User: My target is a transcriptional regulatory protein from Mycobacteriaceae: MATTKPDKLRDRQLVELRNAYEGGASIRTLAASTGRSYGSVHSMLRESGVAMRSRGGPNHRTRSR

My starting antibody Fv is: VH: QVQLQQSGSELVRPGASVKLSCKASGYTFTNQGIHWVKQRPGQGLEWIGTIVPGSGRTYYDEKFKNKATLTVDTSSSTAFMQLSSLTSEDSAVYFCTRFPYDYETEEPYFYWGQGTLVTVSA VL: QAVVTQESALTTSPGETVTLTCRSSTGALAYLRVANWVQEKPDHFFTGLIGDTNNRIPGVPARFSGSLIGHKAALTITGAQTEDESVYFCALLYSNHLVFGGGTKLTVL

Folding the sequences together gives this model.
């Protein structure tokens, strides 16, 4: 009997998010679809290997809120 | 603002290869793909594949895995599609397009190239 | 092998509300699937209308909106105008695979 480790499940979740994002799904849509916060999805996309702008960088775009 | 400028039309012989280009002007580093789309006369749109400029990752429709090769040259902000072993079925207009993503914080723009006509004729 | 189905043709009148739909053969739009809408004008001029299911692209008239209705993506034109007569394609993202519908020819009489 094979067991699925938490790391393997997480890796699949990261790849699914990355694939959808790179195909054109917004971070907000991914957050809504997964029940996660925007920041959590952003962090997961970075972890998956998507090059993301860091928050607060020299040329970052400031949110209106 | 990114615009997608595509290379000019091609008249090619069966069996040859052709390399089409799609240059992004006003380039900003992006994590979402540039899609390539085929439109034959009187037919709808077919997705060929996607290349992600930042990582070089590619995704292909199974029908095009042995027909199309997607590459990117980040120094020139240009995506390329090579079509090999051309036949009359490859005669079409080919588009590059970038779908929008993160509308509120990044680039909410939906860019379509003007298309490149490829005509395969003996 | 997903097939994306759109109405082949719809007819409306100026001032009416019309809704175009977009359905995947693999059932309801599921987790991590999004829809995009483009308009084809004469001479292969494609204009993006809606990205990410419901995000109207800057410069697109406010009468265009995108949504999910039941199992389908929908493009709604509220108060259709004669210049809206066009072919409208949807594209559904399925994982890293994009599938276009056959297009809907909208006639405004």
């Amino acid at each position: 009997m094979a067991t699925t480790k938490p790391d393997k499940l997480r890796d699949r979740q990261l790849v699914e998010l990355r694939n959808a994002y790179e195909g054109g799904a917004s971070i907000r849509t991914l957050a809504a679809s997964t029940g996660r916060s925007y920041g959590s999805v952003h962090s997961m996309l970075r972890e998956s290997g998507v090059a993301m702008r860091s928050r607060g960088g020299p040329n970052h775009r400031t949110r209106s809120r | 603002q990114v615009q997608l400028q595509q290379s000019g039309s091609e008249l090619v012989r069966p069996g040859a290869s052709v390399k089409l280009s799609c240059k992004a002007s006003g380039y900003t580093f992006t994590n979402q793909g540039i899609h390539w789309v085929k439109q034959r006369p009187g037919q709808g749109l077919e997705w060929i594949g996607t290349i992600v400029p930042g990582s070089g990752r590619t995704y292909y429709d199974e029908k095009f895995k042995n027909k199309a090769t997607l590459t990117v040259d980040t120094s020139s902000s240009t995506a390329f599609m090579q079509l090999s072993s051309l036949t009359s079925e490859d005669s079409a207009v080919y588009f590059c397009t970038r779908f929008p993503y993160d509308y509120e914080t990044e680039e909410p723009y939906f860019y379509w190239g003007q298309g490149t006509l490829v005509t395969v004729s003996a | 092998q997903a097939v994306v189905t759109q109405e082949s043709a719809l007819t409306t009148s100026p001032g009416e509300t019309v809704t175009l739909t977009c359905r995947s053969s693999t059932g309801a739009l599921a987790y991590l699937r999004v829809a995009n809408w483009v308009q084809e004008k004469p001479d292969h001029f494609f204009t993006g209308l809606i990205g990410d299911t419901n995000n109207r692209i800057p410069g697109v008239p406010a009468r265009f909106s995108g949504s999910l209705i039941g199992h389908k993506a929908a493009l709604t034109i509220t108060g259709a105008q004669t210049e809206d007569e066009s072919v409208y394609f949807c594209a559904l993202l399925y994982s890293n695979h994009l599938v276009f519908g056959g297009g809907t020819k909208l006639t405004v009489l």

Where does it sit?

Reply: It covers a mostly helical stretch of the target, E16 to T34, centred on the turn at G23, G24 and A25, and reaches Y38, V50 and A51. Numbering is sequential along each chain. All structures and substitution effects here are inferred from computation, not measured.

User: Heavy-chain N31 touches target Y21, V50 and A51, and heavy-chain D102 hydrogen-bonds to Y38. How would N31Y+D102Q change engagement?

Reply: It weakens predicted engagement, so the start remains the running best. The variant cannot be placed reliably, leaving the cause unclear.

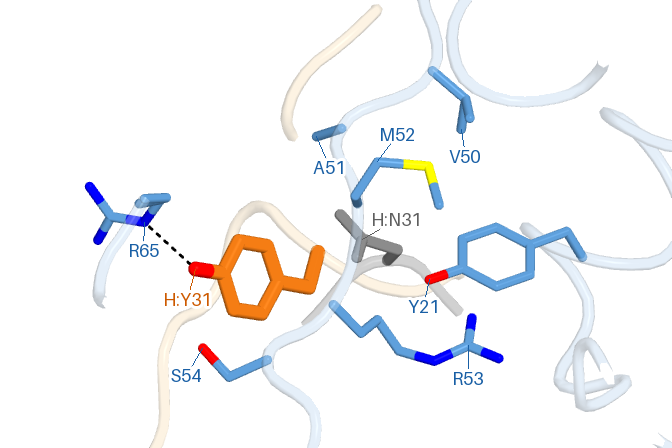
Heavy-chain N31Y near target Y21, V50 and A51, with the old side chain gray, the new orange and target residues blue. The close-ups each come from a single predicted structure, whose polar contacts are dashed; only those that persist from model to model count as bonds in the text.

User: Heavy-chain Q32 hydrogen-bonds to the target backbone at Y21 and A25, and heavy-chain Y59 to N19 and E22. Should I worry about Q32R+Y59L?

Reply: No, it is predicted to enhance binding and becomes the running best. R32 keeps both backbone bonds, L59 rests against target N19, and light-chain S95 gains contact with target E16 and N19. Arginine may suit the backbone carbonyls, but neither substitution is isolated.

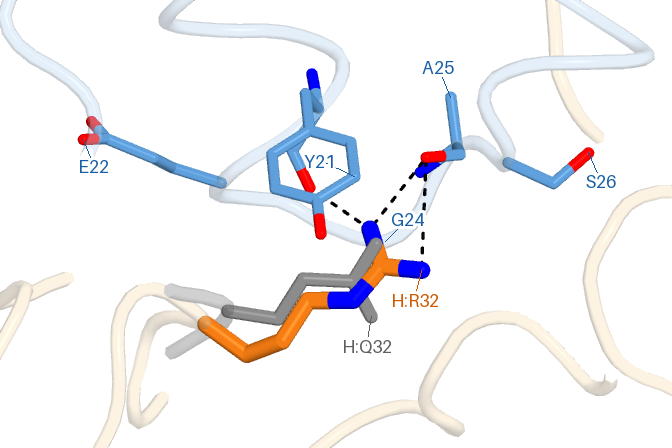
Heavy-chain Q32R near target Y21, G24 and A25.

User: Heavy-chain V52 touches target E22, heavy-chain E104 pairs with R28, and light-chain Y31 meets S33 and T34. Would heavy-chain V52R+E104Y with light-chain Y31S hurt?

Reply: Yes, it is predicted to hurt badly. No dependable pose emerges; crowding at 52 or losing the salt bridge might contribute.

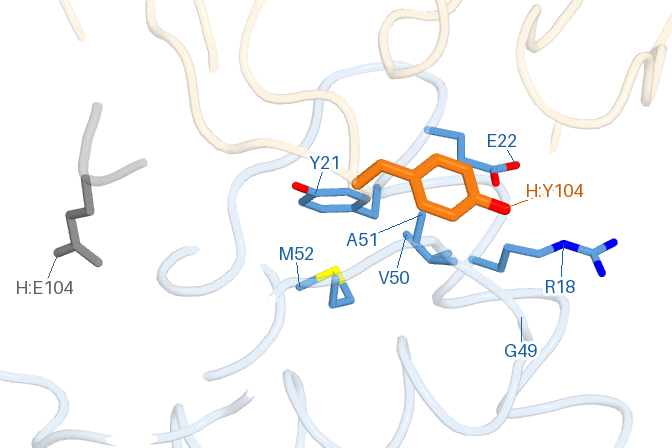
Heavy-chain E104Y, laid onto the earlier pose, with target Y21, E22 and M52.

User: Heavy-chain R32 holds the target backbone, heavy-chain F99 grazes G23 and G24, and light-chain L32 contacts E16, A20, L30 and S33. Would heavy-chain R32S+F99L with light-chain L32V bind any differently?

Reply: Yes, far more weakly in the prediction. Its placement is uncertain, though three smaller side chains could leave gaps.

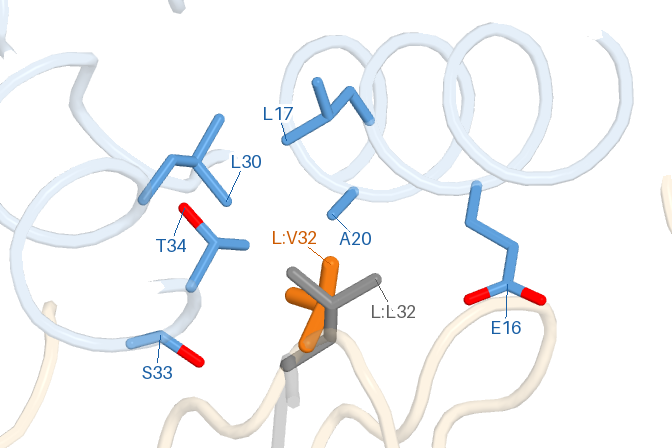
Light-chain L32V near target E16, A20 and L30.

User: Light-chain L93 lies against target A20 and the turn, where heavy-chain R32 also bonds. How would heavy-chain R32K with light-chain L93F change engagement?

Reply: Modelled engagement weakens. K32 keeps the backbone bonds but loses target G24, and F93 touches only G23. The rigid ring may fit the turn less well than leucine.

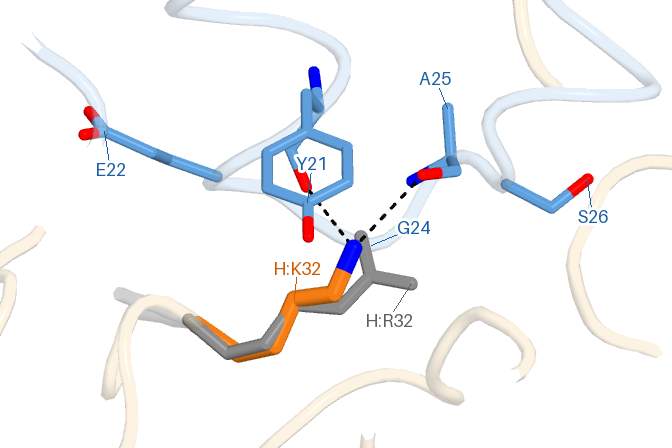
Heavy-chain R32K near target Y21, G24 and A25.

User: Light-chain A30 only brushes target S33, but heavy-chain R32 has those backbone bonds. I'm worried about heavy-chain R32L with light-chain A30R. Should I be?

Reply: Yes, binding is predicted to worsen. Heavy-chain L32 touches target E22, while light-chain R30 finds no lasting partner, so the lost bonds seem to go uncompensated.

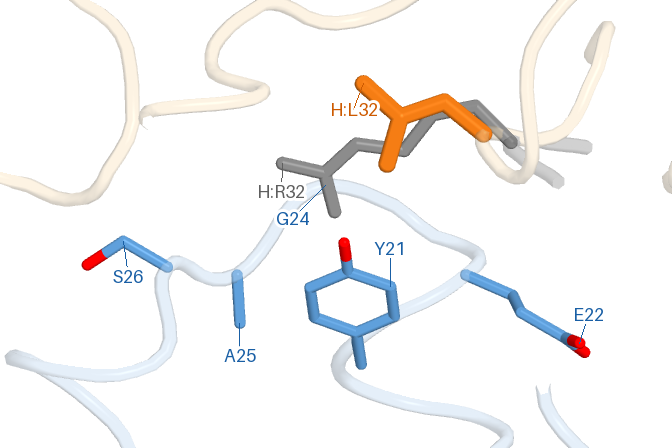
Heavy-chain R32L near target Y21, E22 and A25.

User: Heavy-chain V52 rests on target E22, and light-chain N96 skims N19. Would heavy-chain V52I with light-chain N96K hurt?

Reply: Yes, a large loss is predicted, with no trustworthy pose. Both side chains grow, so space may be limiting.

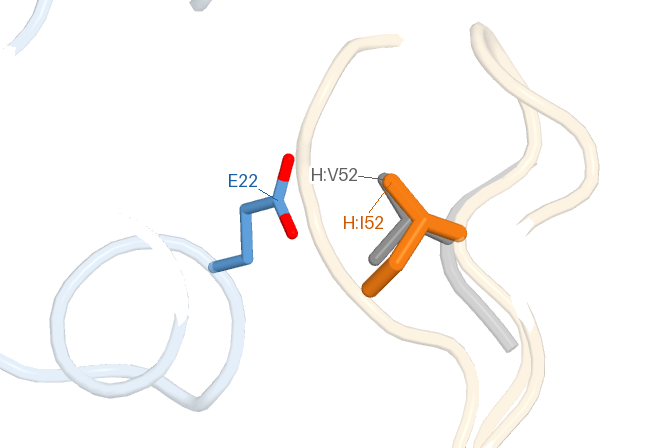
Heavy-chain V52I near target E22.

User: Light-chain L32 lies on target E16, A20 and L30. Would light-chain L32P with heavy-chain R32L, again giving up arginine's bonds, bind differently from the running best?

Reply: No, predicted binding is essentially the same, and neither is kept. Heavy-chain L32 touches target Y21 and E22, light-chain P32 meets A20 and A25, and light-chain Y31 gains A20 and L30. This nonpolar contact may offset the missing bonds.

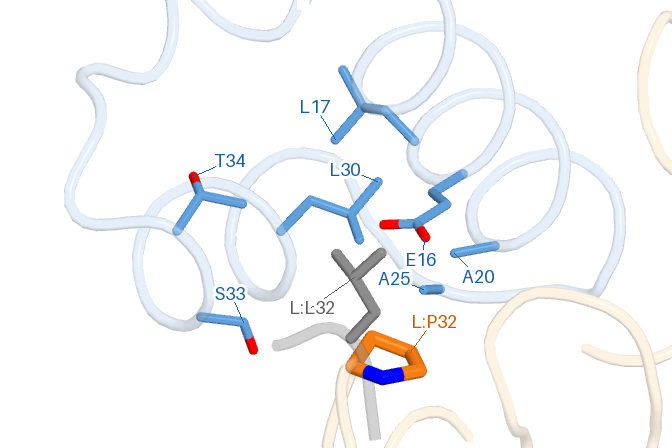
Light-chain L32P near target A20, A25 and L30.

User: Heavy-chain L59 touches target N19, light-chain Y31 meets S33 and T34, and light-chain L93 covers the turn. How would heavy-chain L59F with light-chain Y31F+L93I change engagement?

Reply: It greatly weakens computed engagement. The substitutions look conservative, but without a reliable pose, contacts cannot explain the loss.

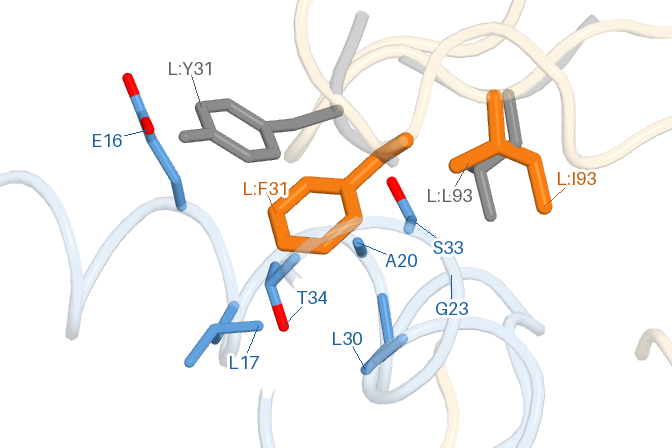
Light-chain Y31F+L93I, laid onto the earlier pose, near target A20, G23 and T34.

User: Heavy-chain H35 hydrogen-bonds to the backbone of target G23, and heavy-chain P100 grazes G24. Might H35Y+P100F wreck binding?

Reply: No, it seems to leave predicted binding alone, and the running best stays. Y35 keeps the bond and F100 remains peripheral. The pose shifts, bringing heavy-chain Y103 to target H42, M52 and R53, and that movement may accommodate the larger rings.

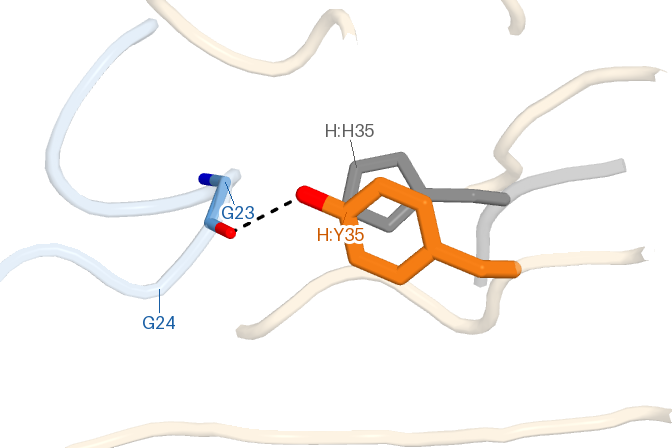
Heavy-chain H35Y near target G23 and G24.

User: In the running best, heavy-chain Y103 has no stable target contact, and P100 just reaches target G24. Would heavy-chain P100G+Y103E hurt?

Reply: No, it is expected to help, and both carry forward. E103 hydrogen-bonds to target Y38 and the I27 backbone, while heavy-chain F99 settles against G24. Glutamate suits these hydrogen-bond donors, and glycine may free the loop to reach them.

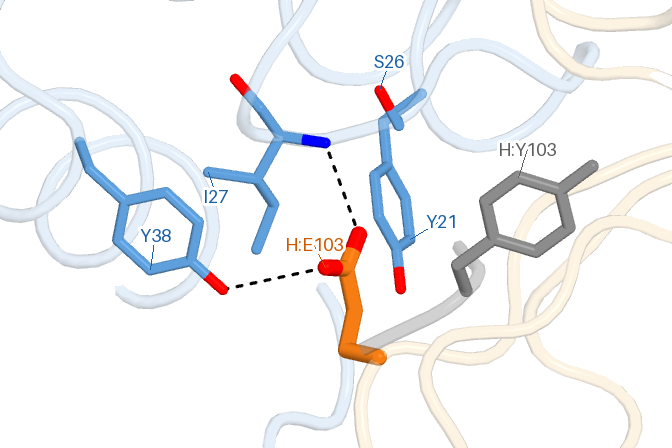
Heavy-chain Y103E near target I27 and Y38, with the old binder laid onto the new pose.

User: Heavy-chain V52 touches target E22, light-chain Y31 meets S33 and T34, and light-chain S95 meets E16 and N19. Would heavy-chain V52G with light-chain Y31S+S95W bind any differently?

Reply: Yes, more strongly by prediction, making it the running best. W95 spreads across target E16, L17, A20, L30, S33 and T34, while S31 and G52 largely let go. Heavy-chain R32 adds a bond to target G24, and heavy-chain E103 to Y21. Tryptophan covering a partly hydrophobic patch is a plausible reason, though all three changed together.

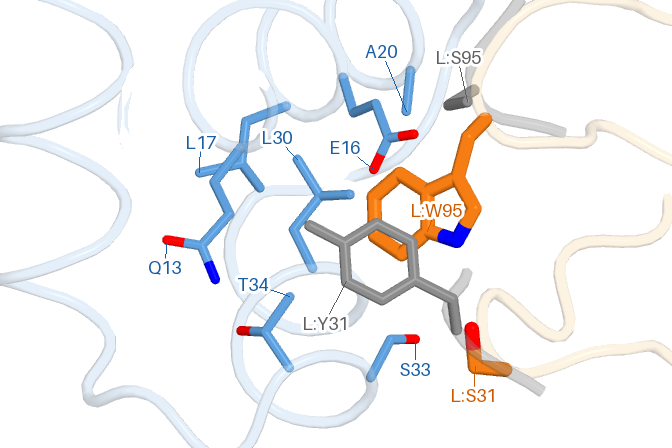
Light-chain Y31S+S95W near target L17, A20, L30 and T34.

User: Heavy-chain G52 now hardly reaches target E22, and light-chain N96 hydrogen-bonds to N19. How would heavy-chain G52Y with light-chain N96L change engagement?

Reply: Predicted engagement falls sharply. Y52 contacts target E22, but L96 cannot keep the N19 bond, and the new bonds to G24 and Y21 disappear. Added bulk may nudge the binder out of register.

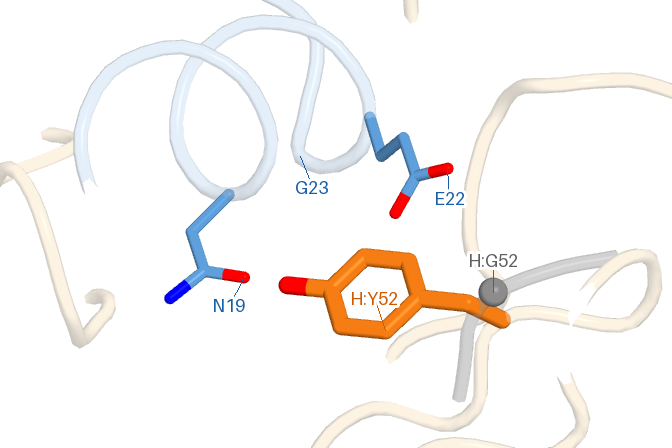
Heavy-chain G52Y near target N19, E22 and G23.

User: Heavy-chain R32 bonds to target Y21, G24 and A25, and light-chain N96 to N19. Should heavy-chain R32N with light-chain N96R worry me?

Reply: Yes, binding is predicted to worsen greatly. N32 only skims target Y21 and E22, probably too short to bond with the turn. R96 forms a salt bridge with target E16 but sits near R12, which may repel it.

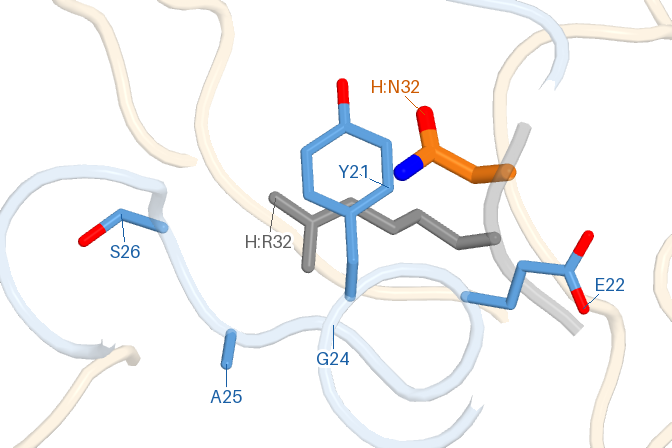
Heavy-chain R32N near target Y21, E22 and G24.

User: Heavy-chain G52 brushes target E22, light-chain N55 brushes R28, and light-chain N96 bonds to N19. Would heavy-chain G52L with light-chain N55D+N96S hurt?

Reply: Yes, it is predicted to hurt. L52 touches target E22, and light-chain D55 and D52 both pair with R28. However, S96 loses the N19 bond and heavy-chain E103 leaves Y21, apparently outweighing the new salt bridges.

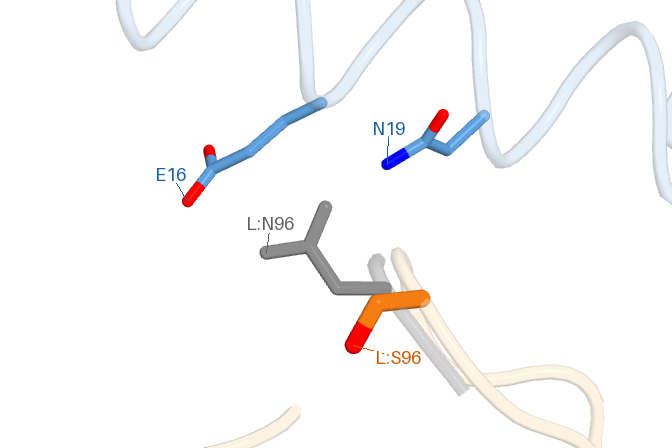
Light-chain N96S near target E16 and N19.

User: Heavy-chain R57 lies against target R18 despite their like charges, while heavy-chain R32 and light-chain N96 hold the turn and N19. Would heavy-chain R32H+R57K with light-chain N96S bind any differently?

Reply: Yes, more weakly as modelled. K57 still touches target R18, H32 keeps only the Y21 backbone bond, and S96 scarcely reaches N19. Thinner hydrogen bonding at the turn and N19 is a likely cause.

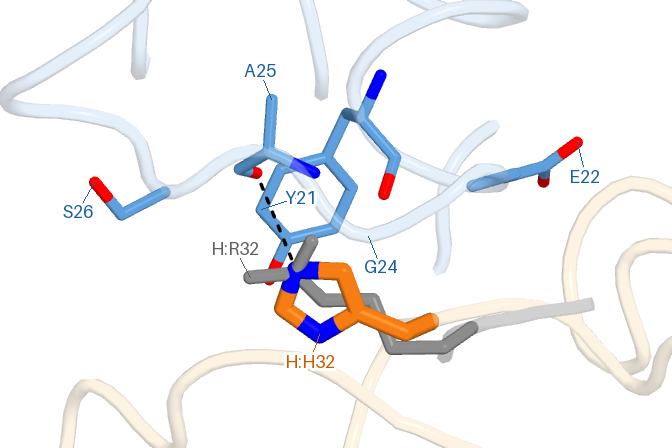
Heavy-chain R32H near target Y21, G24 and A25.

User: Heavy-chain N31 bonds to target Y21 and A51, light-chain L32 covers A20 and L30, and light-chain D52 bonds to S26 and T29. How would heavy-chain N31H with light-chain L32Y+D52R change engagement?

Reply: It is expected to weaken it severely. No pose is convincing, but arginine could forfeit aspartate's bonds and repel target R28.

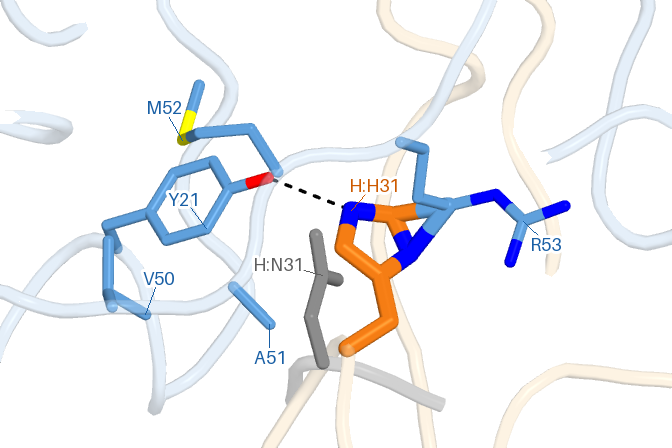
Heavy-chain N31H near target Y21, V50 and A51.

User: Heavy-chain G100 grazes target G24, and heavy-chain Y101 leans on S26. Should I worry about G100S+Y101N?

Reply: Yes, predicted binding is far worse, and the pose is unresolved. The loop may need glycine's flexibility, tyrosine's ring, or both.

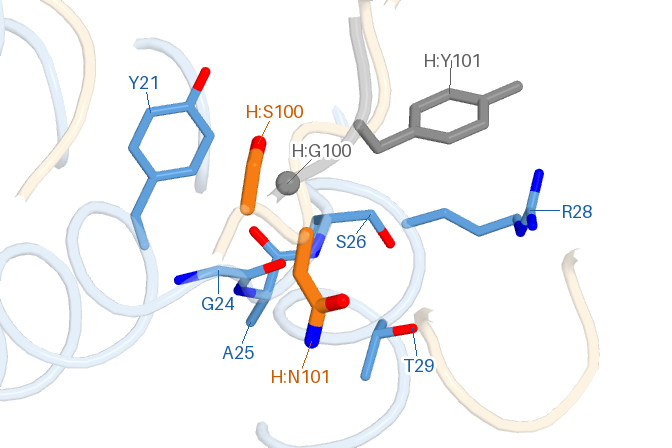
Heavy-chain G100S+Y101N, laid onto the earlier pose, near target G24 and S26.

User: Which design is best overall?

Reply: The one carrying heavy-chain Q32R+V52G+Y59L+P100G+Y103E and light-chain Y31S+S95W. It is predicted to bind far better than the start, with a confidently modelled interface.

Its sequence is: VH: QVQLQQSGSELVRPGASVKLSCKASGYTFTNRGIHWVKQRPGQGLEWIGTIGPGSGRTLYDEKFKNKATLTVDTSSSTAFMQLSSLTSEDSAVYFCTRFGYDEETEEPYFYWGQGTLVTVSA VL: QAVVTQESALTTSPGETVTLTCRSSTGALASLRVANWVQEKPDHFFTGLIGDTNNRIPGVPARFSGSLIGHKAALTITGAQTEDESVYFCALLYWNHLVFGGGTKLTVL

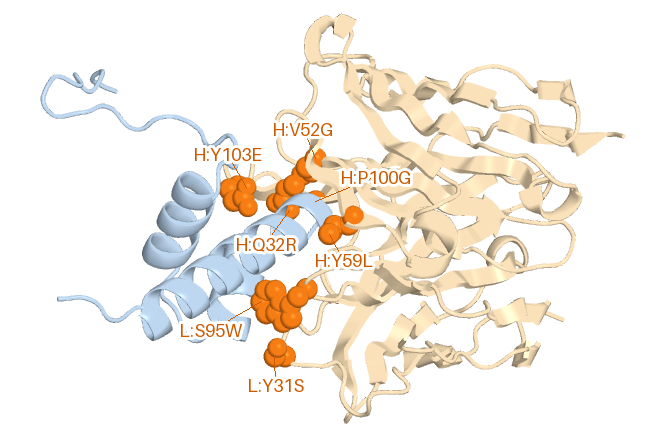
The final complex, with the target pale blue, the binder pale orange and side chains that differ from the start as orange spheres.

User: What does this target want from a binder?

Reply: The predictions favor hydrogen bonds to the target backbone from Y21 to A25, supplied by a long donor at heavy-chain R32 together with G33 and H35. They also favor heavy-chain N31 against target Y21 and A51, and a flexible heavy-chain loop with G100, aromatic F99 and Y101, and an acceptor, E103, facing target Y21 and I27.

On the light chain, they favor a broad aromatic, W95, over target L17, A20 and L30, with leucines at 32 and 93 alongside. Polar light-chain D52 serves target S26 and T29, and light-chain N96 serves N19.

They disfavor bulk at heavy-chain 52, replacing light-chain L93 or N96, trading hydrogen bonds for peripheral salt bridges, and removing heavy-chain R32 without compensating contact. Every variant combines substitutions, so each single-position preference remains an inference.